Substitutions in a minibinder against TsaE

The target is the tRNA threonylcarbamoyladenosine biosynthesis protein TsaE from Nonlabens.

Target sequence: MEYTLDQIDEAAQYVLACAKADTLLFPAEMGTGKTTLIKAICKLAGVQDEITSPTFSLVNEYQASRNKIFHFDLYRIKSLDELHDIGVEDYLDSAHLKLVEWPEVLMPLLTRYQLIDMQIIDKNKRAVRVSDVVNR

Starting minibinder sequence: GPTFAEVYRRYEELVALAGRVRKSLRRPVYKELSEIAGDLRDFPRLSDEERQRIVEKQAAYAAELRAEIAAQ

Backbone model:
Amino acid sequence: MEYTLDQIDEAAQYVLACAKADTLLFPAEMGTGKTTLIKAICKLAGVQDEITSPTFSLVNEYQASRNKIFHFDLYRIKSLDELHDIGVEDYLDSAHLKLVEWPEVLMPLLTRYQLIDMQIIDKNKRAVRVSDVVNR
Amino acid sequence: GPTFAEVYRRYEELVALAGRVRKSLRRPVYKELSEIAGDLRDFPRLSDEERQRIVEKQAAYAAELRAEIAAQ
Repeated sequence: MEYTLDQIDEAAQYVLACAKADTLLFPAEMGTGKTTLIKAICKLAGVQDEITSPTFSLVNEYQASRNKIFHFDLYRIKSLDELHDIGVEDYLDSAHLKLVEWPEVLMPLLTRYQLIDMQIIDKNKRAVRVSDVVNR
Repeated sequence: GPTFAEVYRRYEELVALAGRVRKSLRRPVYKELSEIAGDLRDFPRLSDEERQRIVEKQAAYAAELRAEIAAQ
């Protein structure tokens, strides 16, 4: 799906409509627009809290209309032991939506997920694609 | 030179192979994968030569994991 920046809510709607897994991964190379899209996804799901990047907290929990949303930023995580230290297994075992930035260190622990691939088309236009479900 | 998409696909293959090794080897294998995941984080800042070394590292480790799986 292609969208202009003023159509961010439509992109969020598209991502949620295509989501079949409750773990959605935002690959490392896609640096632009991810946080803006994640904020839109959270707002669409009914989060009323101020949504901020969890760069230092590693994970933020938000109450949405029906479920919680766990927003991860794993940029600073370099090892499996650090993932254990934050209790990642409890988040993964839940049915709540997990939105994961910089997911590559977490991927070996995942059995079911989808990738959210974003591309810059030009300064005002992006493309977003939701992968098929990866099951292992 | 190698693209991010190619290096990412190779990493996805390593993750799939890692899930197939016997349980006693999974902790050291996942530890090695964490280091390889760091190469993806650094990719935009790497030269073409450094990117090629990453591809070679990924291919070599994939071969190692396949040999381990076959011996099980």

All structures and binding effects described here are computed predictions, not measurements.

Trial 1 makes A5S in the binder's first helix, and predicted binding is essentially unchanged. Neither alanine nor serine keeps in contact with the target, so the added hydroxyl appears to have no partner there. The starting design remains the incumbent, the best design so far, on which the next trial is built.

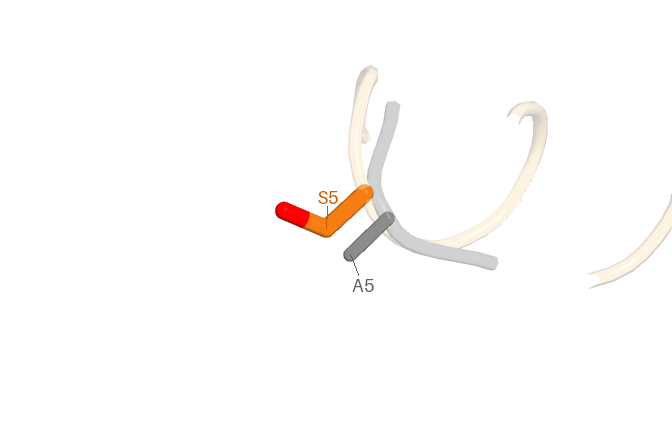
A5S, with the old side chain gray and the new one orange; target residues are blue in close-ups, but none is near enough to draw here. Each close-up shows one of several predicted models, with close polar atoms joined by dashes; the text follows the consensus of the predictions, so the two can differ.

Trial 2 combines A5D, Y11F and E12W in the first helix with S34H in the second, and predicted binding is much weaker. In the incumbent, Tyr11 lies against target Glu104 and Met107 and hydrogen-bonds to the Glu104 backbone. Phenylalanine lacks the hydroxyl for that bond, but the variant cannot be placed reliably on the target, and no single substitution can be blamed. All four are dropped.

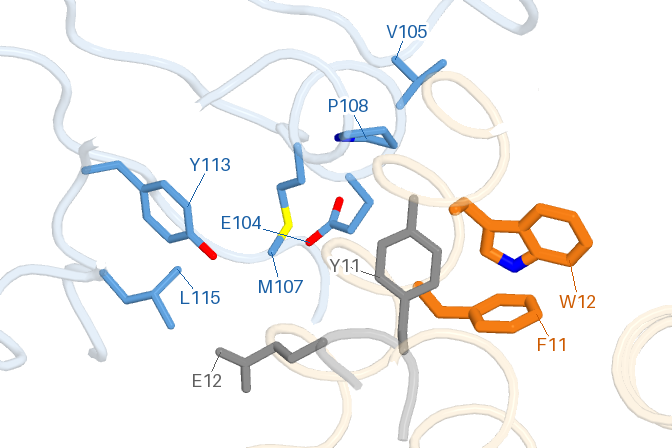
Y11F and E12W, overlaid on the incumbent's pose, with target Glu104, Met107, Tyr113 and Leu115.

Trial 3, F4H in the first helix, is predicted to diminish binding greatly. The binder's Phe4 rests against target Ala28 and Glu29, whereas histidine only grazes Glu29. A smaller, more polar ring probably covers this target loop less well. Phe4 stays.

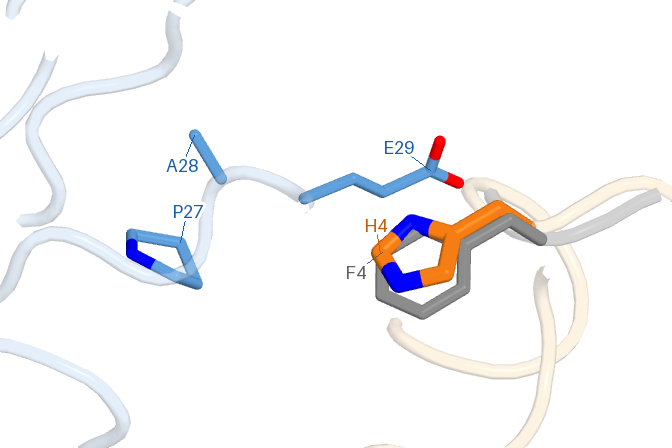
F4H beside target Pro27, Ala28 and Glu29.

Trial 4 brings together F4K, A16W, Y30V and L33V, and predicted binding is far weaker. Lys4 trades the ring's packing for a salt bridge with target Glu29, while Trp16, like alanine, only brushes target Arg136. In the second helix, both valines still meet target Pro108, but Val30 loses the tyrosine's contact with target Leu80 and its hydrogen bond to the Pro108 backbone. New contacts from binder Val15 and Ser34 do not compensate. Losing the aromatic rings is a plausible cause, though the effects cannot be separated, and the incumbent stands.

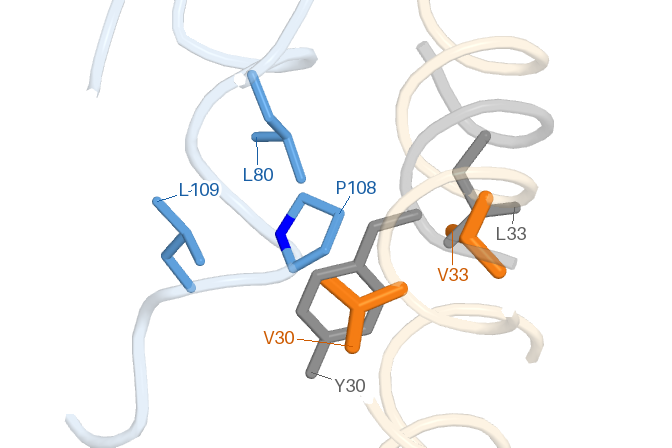
Y30V and L33V with target Leu80, Pro108 and Leu109.

Trial 5, Y8F in the first helix, is predicted to boost binding. The binder's Tyr8 sits among target Pro27, Glu104 and Met107 and hydrogen-bonds to Glu104. Phenylalanine gives up that bond, keeps the packing and also reaches target Leu115. This largely nonpolar patch seems to suit a plain ring, perhaps because the hydrogen bond does not repay the cost of taking a hydroxyl out of water. The variant becomes the incumbent.

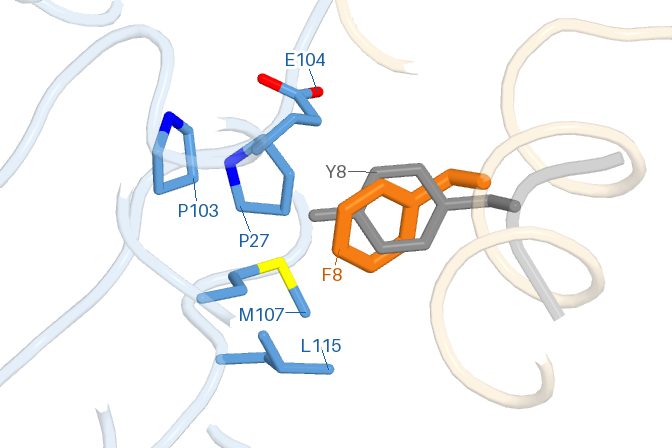
Y8F among target Pro27, Glu104, Met107 and Leu115.

Trial 6 makes F43Y in the second helix, and predicted binding is weaker. The binder's Phe43 has only a glancing contact with target Glu29, and tyrosine has no persistent contact at all. So small a difference does not explain the result. Phe43 is retained.

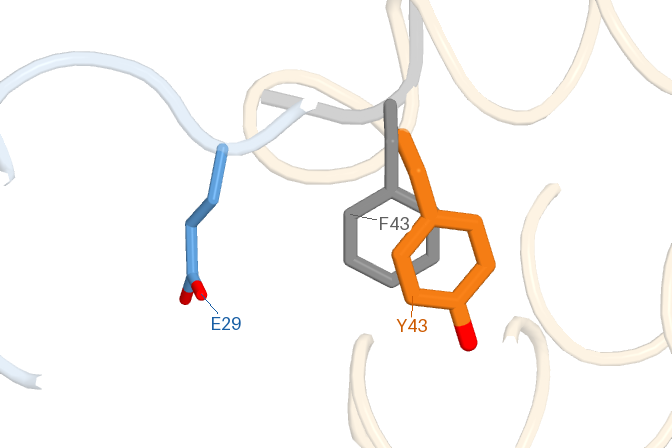
F43Y near target Glu29.

In trial 7, E12W alone gives much weaker predicted binding. The binder's Glu12 lightly touches target Met107, Tyr113 and Leu115. Tryptophan presses against Met107, Leu115 and Val134 and hydrogen-bonds to Tyr113, so the contacts alone would suggest a gain. Its bulk or the lost negative charge may carry a cost that they do not reveal. Glu12 stays.

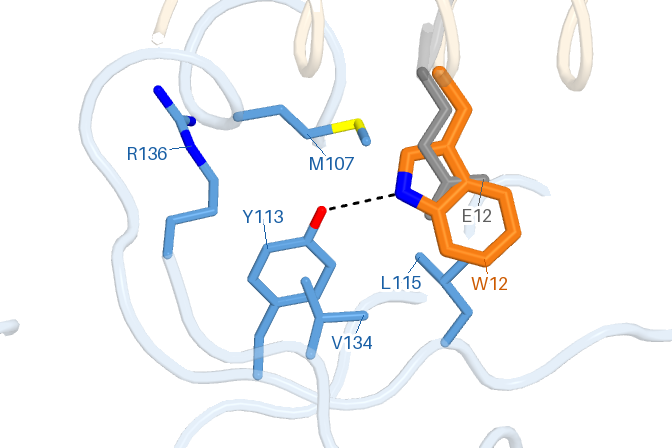
E12W with target Met107, Tyr113, Leu115 and Val134.

Trial 8 introduces F4V, which is predicted to diminish binding sharply. The incumbent's Phe4 covers target Pro27, Ala28 and Glu29, but valine scarcely reaches Ala28 and Glu29. Binder Tyr30 also loses its hydrogen bond to the target Pro108 backbone, and binder Arg41 comes near the similarly charged target Lys78. Together with F4H, this suggests that position 4 needs size as well as hydrophobicity. The substitution is discarded.

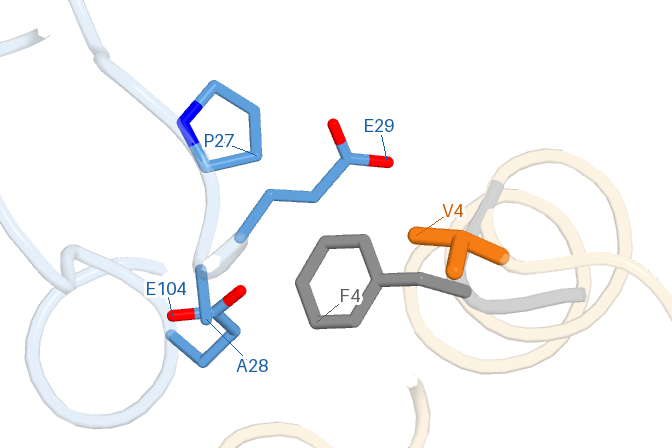
F4V with target Pro27, Ala28, Glu29 and Glu104.

Trial 9 combines F4W, F8Y, A16R and R41K, and predicted binding is weaker. Trp4 only skims target Pro27 and Glu29, Tyr8 restores the hydrogen bond to target Glu104, and Arg16 finds no lasting partner. In the second helix, Lys41 preserves the arginine's hydrogen bonds to the backbone of target Tyr75 and Ile77, and lies against Tyr75 and Trp102. Undoing the favorable Y8F probably contributes, but the share of each substitution is unknown. None is carried forward.

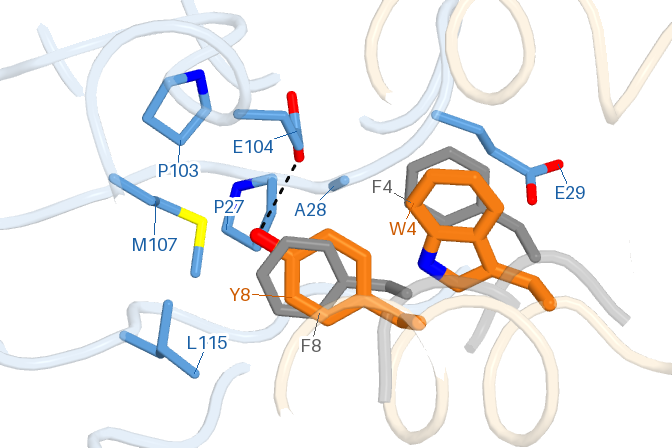
F8Y and F4W with target Pro27, Glu29, Glu104, Met107 and Leu115.

Trial 10 places A16E in the first helix, leaving predicted binding about the same. Glutamate could in principle pair with target Arg136, but it makes only the marginal contact that alanine does, with no salt bridge. Having an opposite charge nearby seems not to be enough, and the incumbent keeps Ala16.

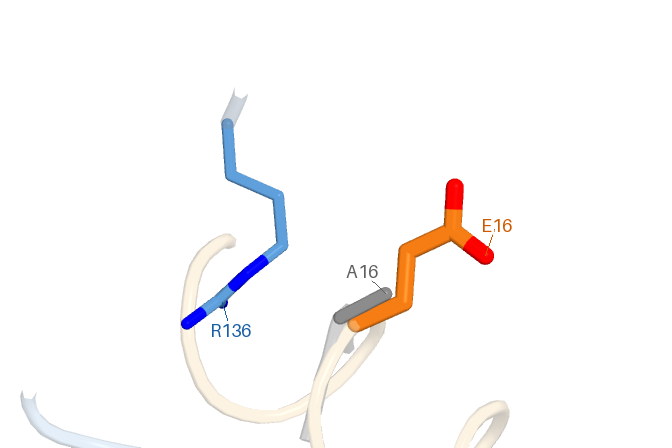
A16E near target Arg136.

With F8N in trial 11, predicted binding is far weaker. The incumbent's Phe8 spans target Pro27, Glu104, Met107 and Leu115, a surface that a short, polar asparagine is unlikely to cover. The variant has no dependable modelled position on the target, which suggests that a ring here helps anchor the whole interface. Phe8 remains.

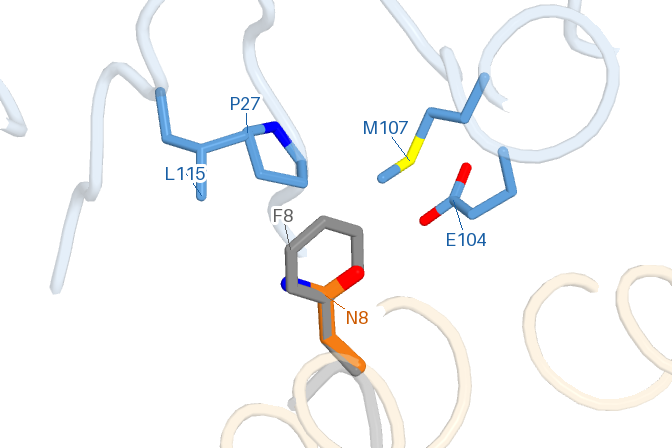
F8N, overlaid on the incumbent's pose, with target Pro27, Glu104, Met107 and Leu115.

Trial 12, R41F, is predicted to diminish binding severely. The binder's Arg41 lies along target Tyr75 and donates hydrogen bonds to the backbone of Tyr75 and Ile77. A phenylalanine side chain cannot do so, and the variant's placement is too uncertain to assign contacts. Since lysine keeps those bonds in trial 9, this loop probably suits a long, flexible, positively charged side chain. Arg41 is kept.

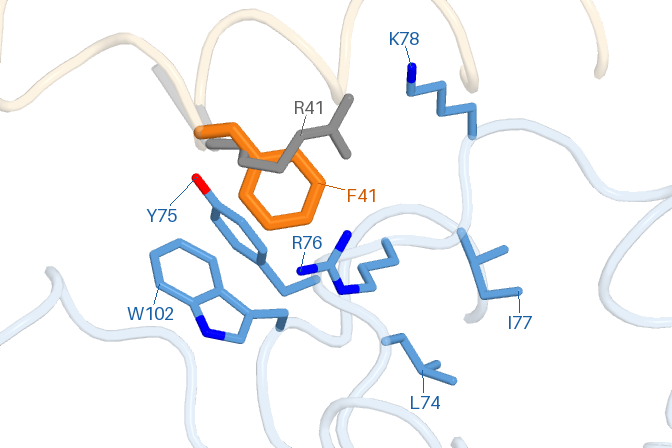
R41F, overlaid on the incumbent's pose, with target Tyr75, Ile77, Lys78 and Trp102.

Trial 13 makes V7A in the first helix, and predicted binding holds about level. Neither side chain engages the target consistently, so trimming the valine apparently takes nothing from the interface. The incumbent retains Val7.

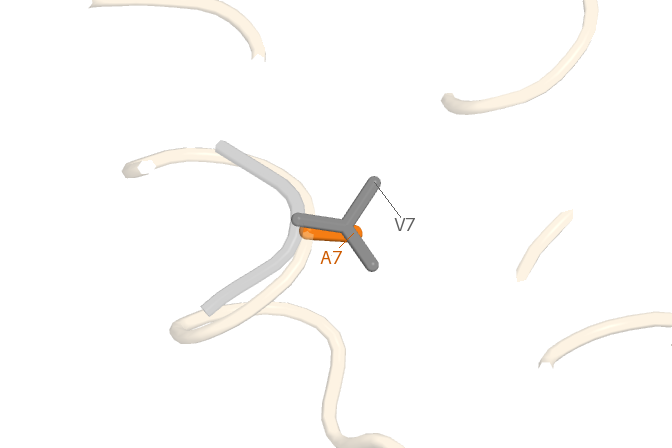
V7A, with no target residue near enough to draw.

Trial 14 makes P44S in the second helix, and predicted binding is stronger. The binder's Pro44 has no sustained target contact, and serine just brushes target Glu29. Elsewhere, binder Arg27 gains a salt bridge with target Asp81, while target Pro108 loses its backbone hydrogen bond from binder Tyr30 and its packing with binder Leu33. Replacing a rigid proline may let the helix settle differently, though the contacts offer no clear explanation. This variant is the new incumbent.

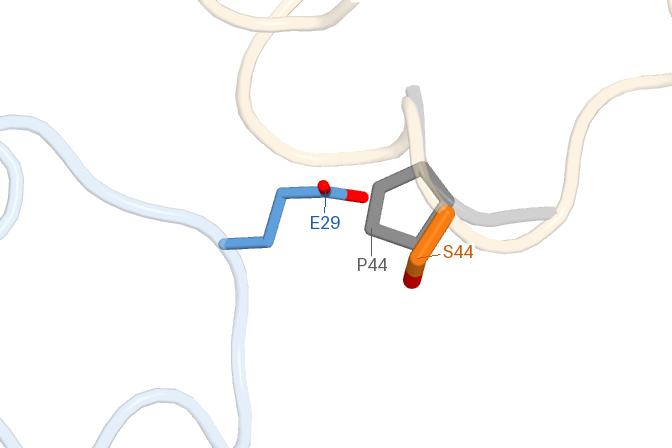
P44S near target Glu29.

Trial 15 combines A5R, S34E, R45K and Y61F, which together are predicted to boost binding. Unlike alanine, Arg5 reaches the target, forming a salt bridge with Asp117 and both packing against and hydrogen-bonding to Gln119. Where Ser34 only grazes the target, Glu34 rests against Ser79 and hydrogen-bonds to the Leu80 backbone, whose amide suits a carboxylate. Lys45 stays at the fringe of target Tyr75, and position 61, in the third helix, stays outside the interface.

Binder Leu33 also regains contact with target Pro108, while binder Val15 loses it and the Arg27 salt bridge disappears. Arg5 and Glu34 are the likeliest contributors, but neither is tested alone. All four substitutions pass into the incumbent.

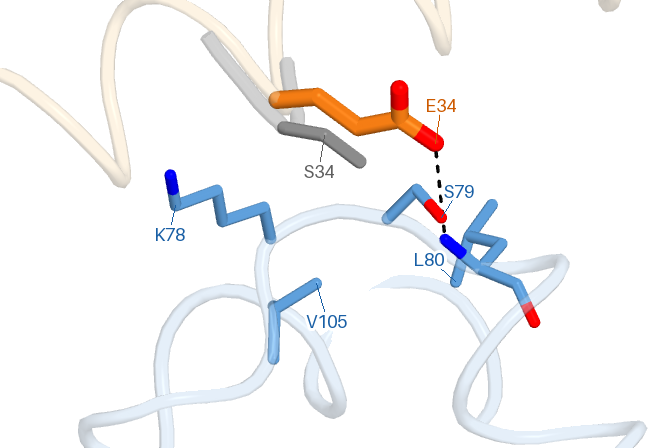
S34E with target Lys78, Ser79, Leu80 and Val105.

Trial 16 makes F4W alone, with little change in predicted binding. Tryptophan covers target Pro27, Ala28 and Glu29 as phenylalanine does, and binder Val15 recovers its contact with target Pro108. Either large ring seems acceptable, although the looser fit of Trp4 in trial 9 suggests that the rest of the sequence matters. The incumbent keeps Phe4.

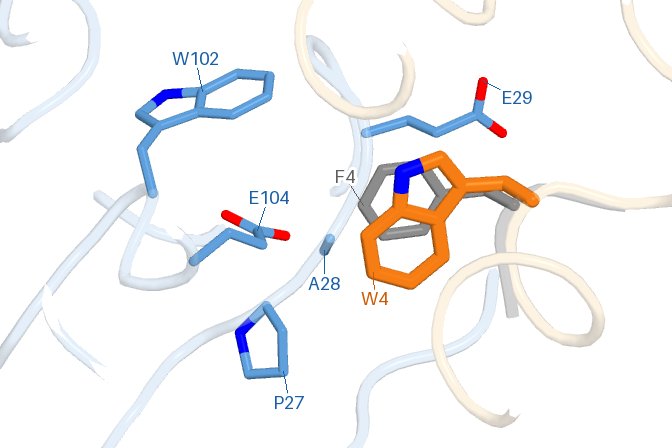
F4W with target Pro27, Ala28, Glu29, Trp102 and Glu104.

The best design overall is the one from trial 15, carrying A5R, Y8F, S34E, P44S, R45K and Y61F. Its predicted binding is much stronger than that of the starting design, and its interface is modelled with confidence.

Final sequence: GPTFREVFRRYEELVALAGRVRKSLRRPVYKELEEIAGDLRDFSKLSDEERQRIVEKQAAFAAELRAEIAAQ

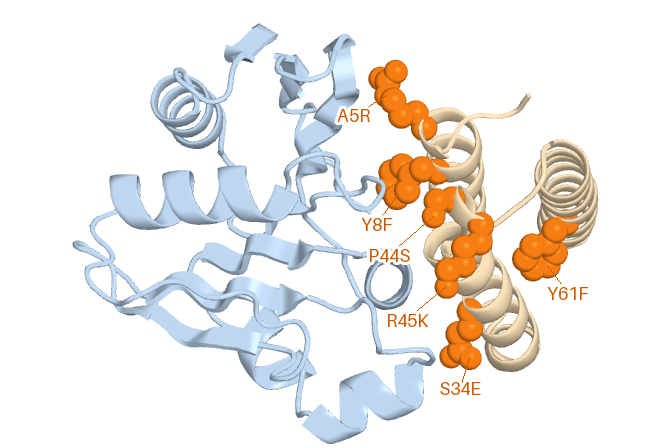
The whole final complex, with the target pale blue, the binder pale orange and side chains that differ from the start as orange spheres.

Against this target, the predictions favor an aromatic face on the binder's first helix. Position 4 calls for a large hydrophobic ring, phenylalanine or tryptophan, over target Pro27, Ala28 and Glu29. Of the residues tried at position 8, phenylalanine best suits target Pro27, Glu104, Met107 and Leu115. Binder Tyr11, Glu12 and Val15 extend this face around target Met107, with Tyr11 hydrogen-bonding to the target's Glu104 backbone and Glu12 to its Tyr113.

On the second helix, the favored design sets Tyr30 and Leu33 against target Pro108, Ala37 and Leu40 against target Glu104, and the long, positively charged Arg41 against target Tyr75, although that arginine's backbone hydrogen bonds are absent from the final model. Serine is preferred to proline at binder position 44. An arginine at position 5 reaching target Asp117 and a glutamate at position 34 reaching the target Leu80 backbone are supported only as part of a group.

The predictions argue against small or polar side chains at binder positions 4 and 8, tryptophan at 12, phenylalanine at 41 and tyrosine at 43. They favor keeping the target's nonpolar patches covered by well-fitting rings, and they do not reliably reward an extra contact or hydrogen bond.